A protein surface that mixes exposed hydrocarbon with polar groups poses a double problem: a binder has to cover the former while compensating the latter for any water it displaces. The site studied here, on a STAS/SEC14 domain-containing protein from Flavobacteriaceae, was of this kind. Its helices carried both nonpolar and charged side chains, beside loops rich in serine and asparagine.

Target sequence: MKVVESSLFTHVVSSYSIVNGTVYFFENYYILEMTEGANVTFDNSRDLLELVNKHYGENQQFGIISNRVNSYSSNILDSDKFILHHKNAVGKAVVTYSKNSSINFELESHFCKLNKKEFNSLYEAIHWIEDLLNINRKTAV

Starting minibinder, 78 residues: MARSSEEIAEEFAEIIRKFLRLLEEEPDELSPKDAEQVRRYLYRQYKALKEYFAEHGLEDDLTRAVIEELDRLFEPMR

Co-folded model of the target and the binder:
């Protein structure tokens, strides 16, 4: 299910067209949807990384949700570079809709050290991300 | 943390062997279309690894041995 086809769309803070797809920013997480056939690298993802830094900055924890509604490829050797630019990410949820995307997630997971989990529902992915963010929150003192 | 070239080569080889074995030993677990897409994805990653090592001038004995093994594993696809 795409973000624009969901009840989530009315809660998007801002959205941007980037080289490899569309990013939807929420207060504490972003949802990324790549275009069909994209070839994602660190070098061609700088527009995304600049937007993430602009929205969350150096001090805000946030979640990452990859909504894999389309087939695309990535350079898994770039994973360490991406991690260095997501130091405040609490986790990455990946939503898959096909067996081959699920296998590709498993393959990618051997290289990526970030806290990651696979889902088949965008809402379950959001729930997991929100739970991780609440673990890092405390009542006002 | 940055991984050394040795760590990248060993992790890549282990993963490639695992998934190629999956495709060969469990042919009924995936449709022919899904299996082909996984094989193409693996082939793209293998080519990216070779380019990465060439670009960075990484020529130690372990890195070379891993690339030679992967060349053999992907020979049928060339």
């Amino acid at each position: 299910m795409k973000v624009v086809e969901s009840s989530l769309f009315t809660h998007v803070v801002s959205s941007y067209s980037i080289v490899n797809g569309t990013v939807y920013f929420f207060e504490n997480y972003y949802i990324l949807e790549m275009t069909e056939g994209a070839n994602v690298t660190f070098d061609n993802s700088r527009d995304l990384l600049e937007l993430v830094n602009k929205h969350y900055g150096e001090n805000q924890q946030f979640g990452i949700i990859s909504n894999r509604v389309n087939s695309y490829s990535s350079n898994i050797l770039d994973s360490d570079k991406f991690i260095l630019h997501h130091k405040n990410a609490v986790g990455k949820a990946v939503v898959t809709y096909s067996k081959n995307s699920s296998i590709n997630f498993e393959l990618e997971s051997h290289f990526c050290k970030l806290n990651k989990k696979e889902f088949n529902s965008l809402y379950e992915a959001i729930h997991w991300i929100e739970d991780l963010l609440n673990i890092n929150r405390k009542t006002a003192v | 943390m940055a991984r050394s070239s040795e760590e990248i080569a060993e992790e890549f080889a282990e993963i490639i062997r695992k998934f190629l074995r999956l495709l060969e030993e469990e042919p009924d677990e995936l449709s022919p279309k899904d299996a082909e897409q996984v094989r193409r994805y693996l082939y793209r990653q293998y080519k990216a690894l070779k380019e990465y090592f060439a670009e960075h001038g990484l020529e130690d004995d372990l890195t070379r041995a891993v690339i030679e093994e992967l060349d053999r594993l992907f020979e049928p696809m060339r």

The binder met the target mainly through its first two helices and the loop between them. Each mutant was made from, and compared with, the best design at that point, called the template. All structures, and all gains, losses and unchanged results, were estimated by computation rather than measured.

## F12W+L42I+L49K

The first mutant altered three nonpolar binder residues. Phe12 had touched target Ile76, Leu77 and Phe111, while Leu42 had met target Leu107 and Leu49 target Leu77. Predicted affinity fell, and the starting design was kept. The mutant could not be placed reliably on the target. Extra bulk at position 12 or a charge beside Leu77 may have disturbed the fit, but the effects were not separable.

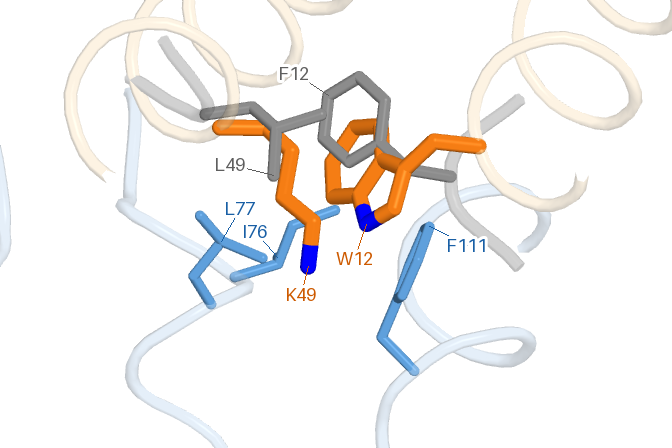
F12W and L49K near Ile76, Leu77 and Phe111, with old side chains gray, new ones orange and target residues blue. Dashes in these pictures mark polar contacts in a single prediction; a bond that most other predictions lack is treated as absent in the text.

## E68D

Glu68, in the binder's third helix, had no persistent contact with the target. Shortening it to aspartate was predicted to improve binding, and E68D entered the template. Asp68 made no lasting contact either, although binder Tyr41 gained one with target Ile76. The contacts offered no direct explanation.

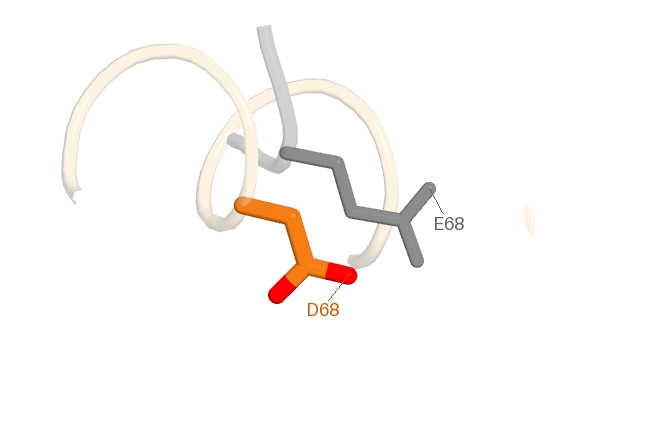
E68D, with no target residue near enough to be drawn.

## Y41L

Leucine replaced Tyr41 of binder helix 2, which had lain against target Ser73, Ser74, Ile76, Asn104, Leu107 and Glu108 and hydrogen-bonded to Ser74 and Glu108. The modelled interaction became much weaker, and the replacement was discarded. No dependable binding geometry emerged. Leucine lacks both a flat ring and a hydrogen-bonding group, a combination that probably suited this partly polar patch.

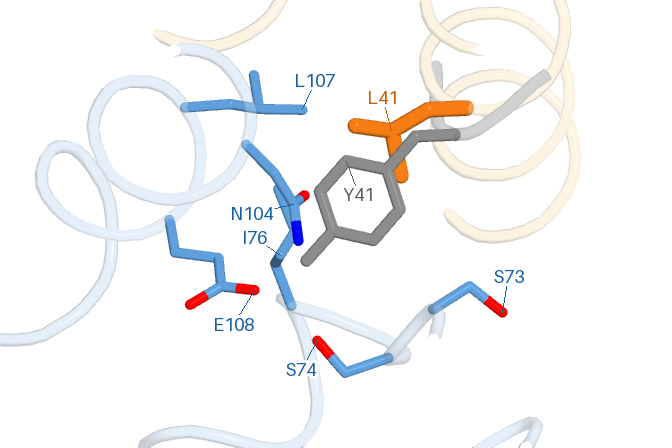
Y41L among target Ser73, Ser74, Ile76, Asn104, Leu107 and Glu108.

## F19W+V38S+Y41Q

Here Tyr41 was exchanged along with two other binder residues: Phe19, which had covered target Ile103, Glu106, Leu107 and His110, and Val38, which had touched Asn100 and Ile103. The mutant was inferior by the score and was set aside. Its position on the target was uncertain. Glutamine's flexible amide may have substituted poorly for a ring, though the larger tryptophan or the polar serine could equally have been responsible.

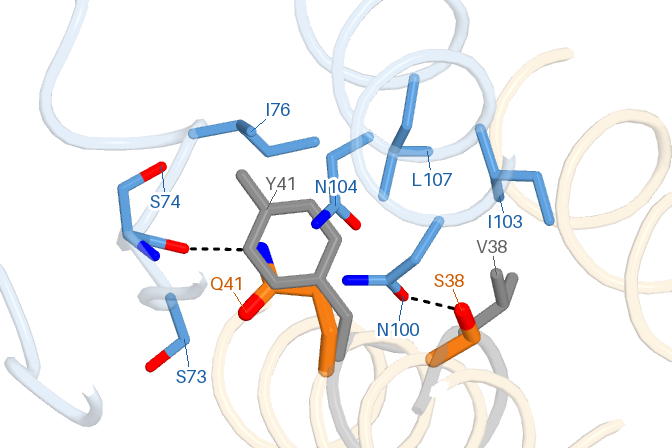
Y41Q and V38S with target Ser73, Ser74, Ile76, Asn100, Ile103, Asn104 and Leu107.

## L22R

In binder helix 1, arginine took the place of Leu22, which had no stable partner on the target. Predicted affinity rose, and L22R joined E68D in the template. Arg22 formed a salt bridge with target Glu106. This pairing apparently outweighed the loss of contacts from binder Arg3 to target Phe111 and from Ile15 to Leu107, and of the hydrogen bond from binder Gln37 to target Asn100.

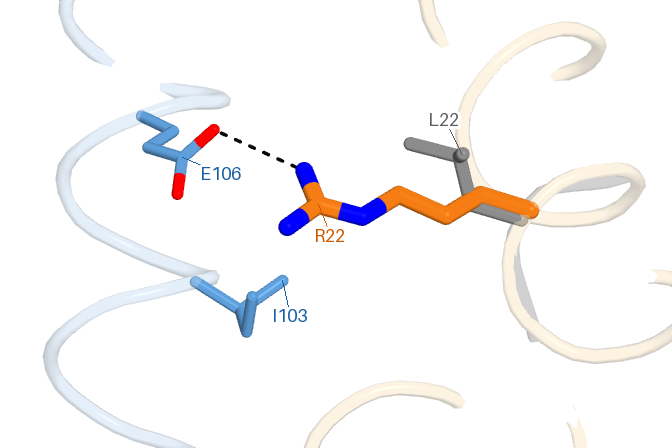
L22R beside target Ile103 and Glu106.

## V38A+R44H+L49I

Along binder helix 2, Val38 had contacted target Asn100 and Ile103, Arg44 target Ser73, and Leu49 target Leu77. Replacing all three had a strongly negative predicted effect, so the template stood. His44 kept Ser73 and added hydrogen bonds to target Asn39 and Asn75, and Ile49 still reached Leu77, but Ala38 only grazed Asn100 and Asn104. Uncovering Ile103 was one plausible cost, and the new hydrogen bonds did not rescue the combination.

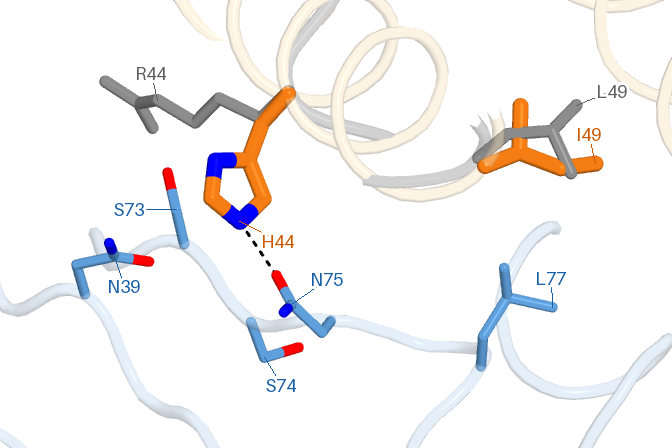
R44H and L49I with target Asn39, Ser73, Ser74, Asn75 and Leu77.

## F12L+E29D+L42N

This mutant changed binder Phe12, seated against target Ile76, Leu77 and Phe111; Glu29, a loop residue brushing target Lys99 and Ile103; and Leu42, next to target Leu107. It was predicted to impair binding severely and was not retained. Asp29 gained a salt bridge to Lys99, and binder Gln37 reached target Ser71. However, Leu12 kept only Phe111, and Asn42 scarcely met Leu107, suggesting that lost nonpolar contact dominated.

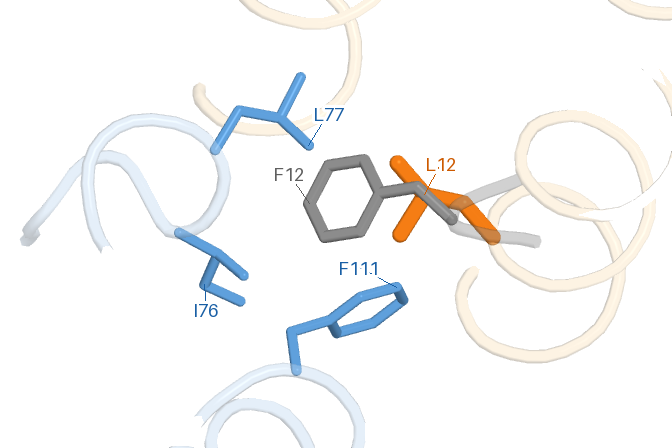
F12L opposite target Ile76, Leu77 and Phe111.

## E29Q

Binder Glu29, in marginal contact with target Lys99 and Ile103, was converted to its neutral amide. The modelled interaction weakened, and glutamate stayed. Gln29 only skimmed Lys99. Removing a negative charge near this lysine may have cost an attraction that acts even without close contact.

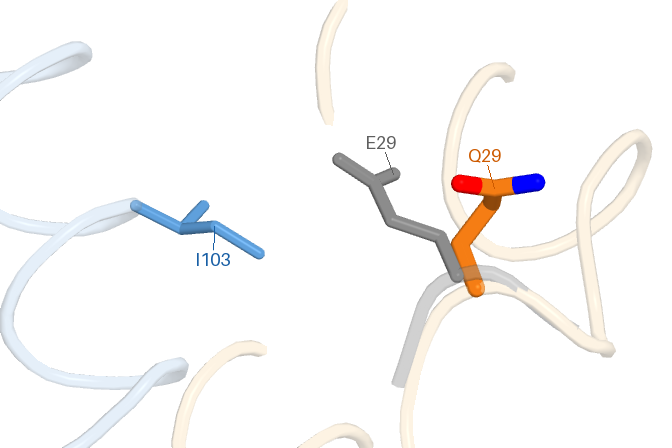
E29Q near target Ile103.

## L42I

Binder Leu42, which rested on target Leu107, was now replaced by its isomer alone. The predicted effect was negative, and leucine was retained. Ile42 still touched Leu107, but binder Phe12 lost target Ile76, while binder Gln37 traded packing against target Asn100 for a hydrogen bond. Branching nearer the backbone may have shifted how the helices sat.

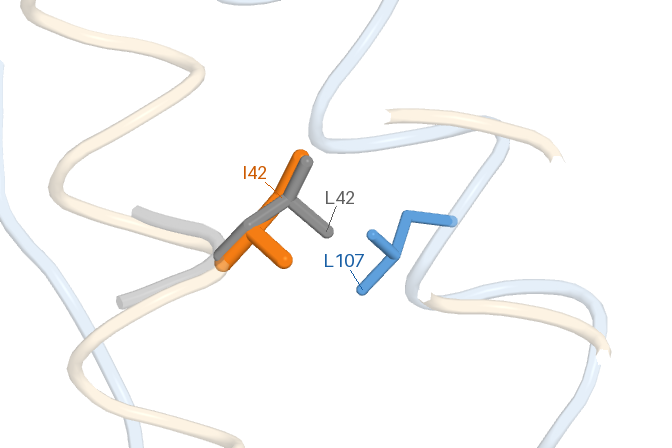
L42I next to target Leu107.

## I15L+Y41H+Q45N

Of the three binder residues replaced here, Ile15 had touched target His110 and Phe111. Tyr41 had contacted target Ser73, Ile76, Asn104 and Leu107 and hydrogen-bonded to Ser74 and Glu108, and Gln45 had bonded to the backbone of Ser74 and Ile76. The mutant was superior by the score, and all three replacements passed into the template.

Leu15 added target Leu107 to its partners. His41 lay against Ser73, Asn104 and Glu108, hydrogen-bonding to Asn104 and the Ser74 backbone, while Asn45 preserved glutamine's backbone bonds. In the binder loop, Glu29 met target Lys99 and Leu30 met Asn100. Against this, binder Arg22 approached the like-charged Lys99, and Gln37 and Arg44 lost packing against target Asn100 and Ser73, respectively. The smaller polar residues may have allowed closer seating, but no single replacement could be credited.

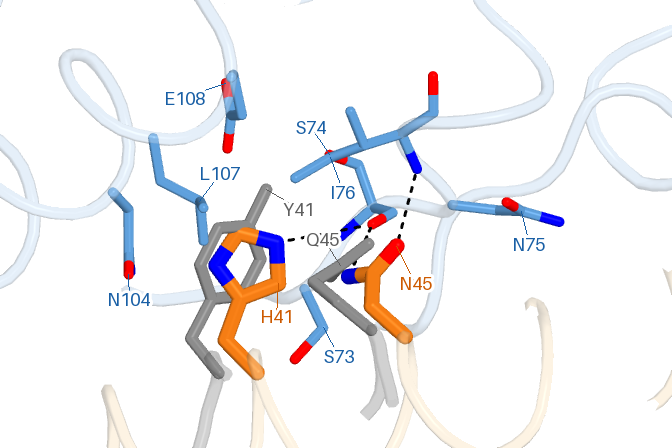
Y41H and Q45N with target Ser73, Ser74, Asn75, Ile76, Asn104, Leu107 and Glu108.

## Y52L

Tyr52 of binder helix 2, which leaned on target Leu77, became leucine. Predicted affinity dropped, leaving the template unchanged. Leu52 held no consistent contact, although binder His41 gained one with target Leu107. The shorter side chain probably could not span the distance to Leu77.

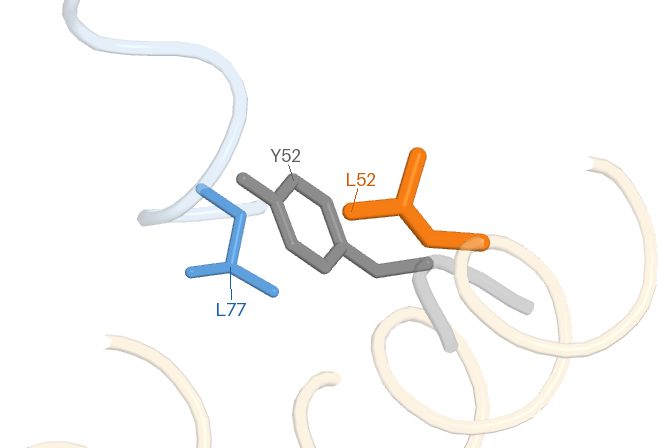
Y52L beside target Leu77.

## F12W+F19M+D34A

These replacements affected binder Phe12, on target Ile76, Leu77 and Phe111; Phe19, on target Ile103, Glu106 and Leu107; and Asp34, on target Asn100. The mutant was far inferior by the score and was dropped. Trp12 and Ala34 kept their predecessors' partners, whereas Met19 lost Glu106. Binder Leu30 and His41 lost target Asn100 and Glu108, respectively, while binder Arg44 gained packing against Ser73 and a backbone hydrogen bond to target Ala38. These modest shifts did not readily explain so large a decline.

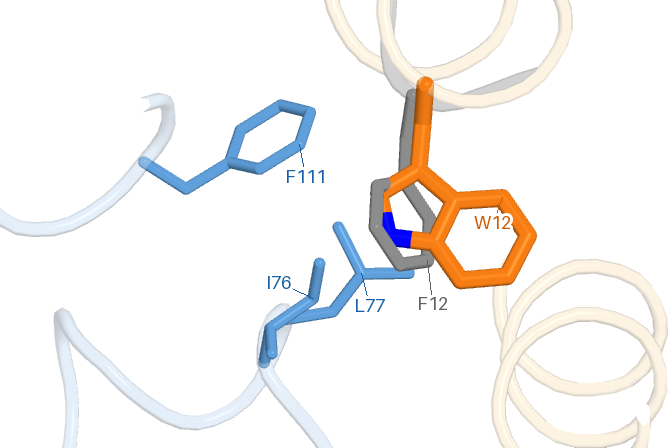
F12W with target Ile76, Leu77 and Phe111.

## R44K

Lysine replaced binder Arg44, which by then touched target Asn39 and hydrogen-bonded to Ser73. Predicted binding was essentially unchanged, and arginine remained. Lys44 kept the Asn39 contact without the hydrogen bond, implying that this bond contributed little.

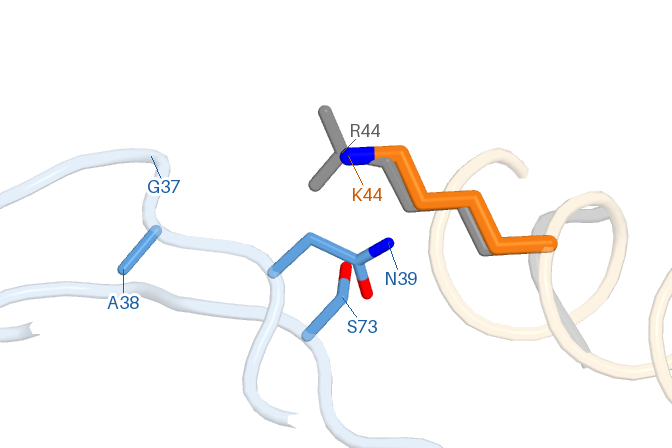
R44K near target Gly37, Ala38, Asn39 and Ser73.

## F19V+L30R+A48L

Before these replacements, binder Phe19 had covered target Ile103, Glu106 and Leu107, Leu30 had met target Lys99, Asn100 and Ile103, and Ala48 had just brushed target Asn75 and Leu77. Predicted affinity fell sharply, and none was kept. The complex had no well-defined arrangement. Possible causes included a gap left by valine, repulsion between Arg30 and Lys99, and crowding by Leu48.

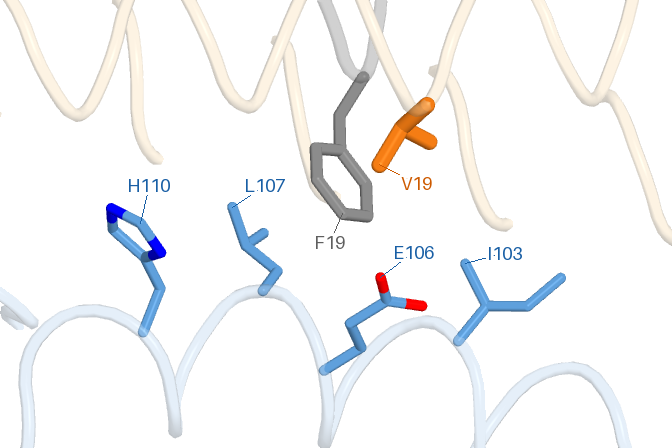
F19V opposite target Ile103, Glu106, Leu107 and His110.

## R3K

Arg3, near the binder's amino terminus, was changed to lysine. It had initially paired with target Asp80 and contacted Phe111, but had no regular partner in this template. The predicted effect was neutral, and the replacement was not adopted. Lys3 was similarly unengaged, consistent with a position that no longer supported the interface.

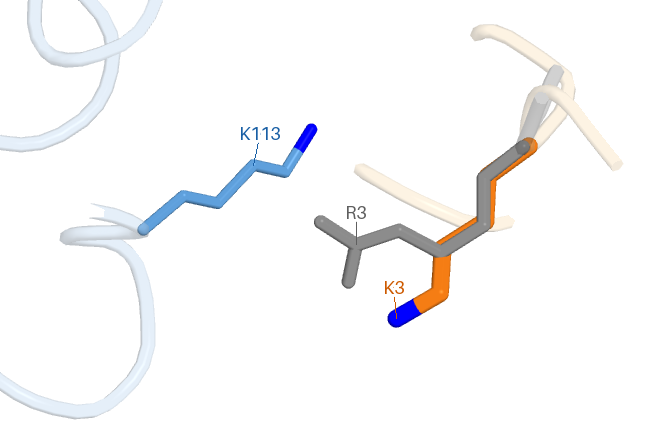
R3K with target Lys113.

## F12Y

This replacement added a hydroxyl to binder Phe12, whose ring lay among target Ile76, Leu77 and Phe111. It was predicted to impair binding, so phenylalanine stayed. Tyr12 touched the same residues, leaving the contacts uninformative, though a hydroxyl in nonpolar surroundings could have carried a desolvation cost.

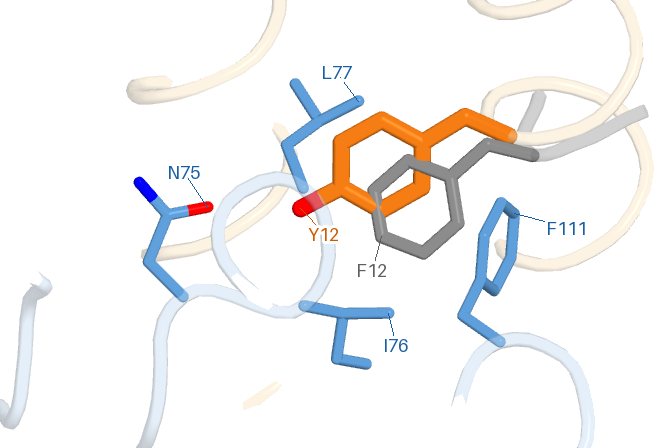
F12Y among target Asn75, Ile76, Leu77 and Phe111.

## The resulting design

The best design carried I15L+L22R+Y41H+Q45N+E68D. It was far superior to the starting binder by the score, and its interface was predicted with confidence.

Final sequence: MARSSEEIAEEFAELIRKFLRRLEEEPDELSPKDAEQVRRHLYRNYKALKEYFAEHGLEDDLTRAVIDELDRLFEPMR

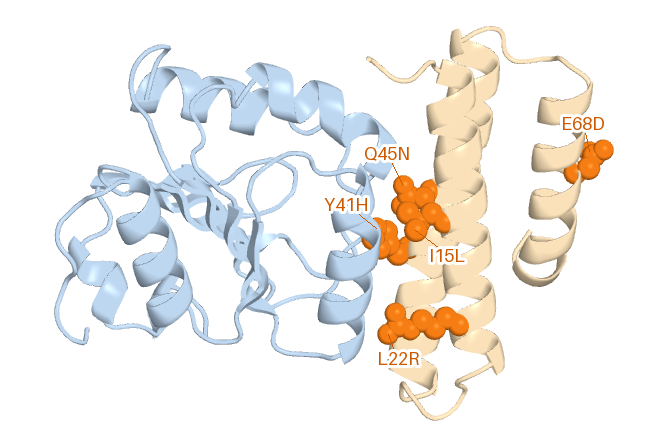
The final complex, with the target pale blue, the binder pale orange and side chains differing from the start as orange spheres.

The predictions favored nonpolar cover for target Ile76, Leu77, Ile103, Leu107 and Phe111. Single replacements supported phenylalanine over tyrosine at binder position 12, leucine over isoleucine at 42, and the reach of tyrosine at 52. Binder Leu15, Phe19, Leu30, Val38 and Leu49 completed this surface, although those positions were varied only in combination.

For the polar patch around target Ser74 and Asn104, the favored binder offered a hydrogen-bonding ring at 41 and an amide bonded to the target backbone at 45. Complementary charges were also preferred, with arginine at 22 facing target Glu106 and an acid at 29 near target Lys99. Positions 3 and 44 tolerated lysine, and the benefit of Asp68 remained unexplained. The predictions argued against an aliphatic residue at 41 and, more tentatively, against shrinking, enlarging or adding polarity to the nonpolar contact residues, even alongside new hydrogen bonds or salt bridges elsewhere.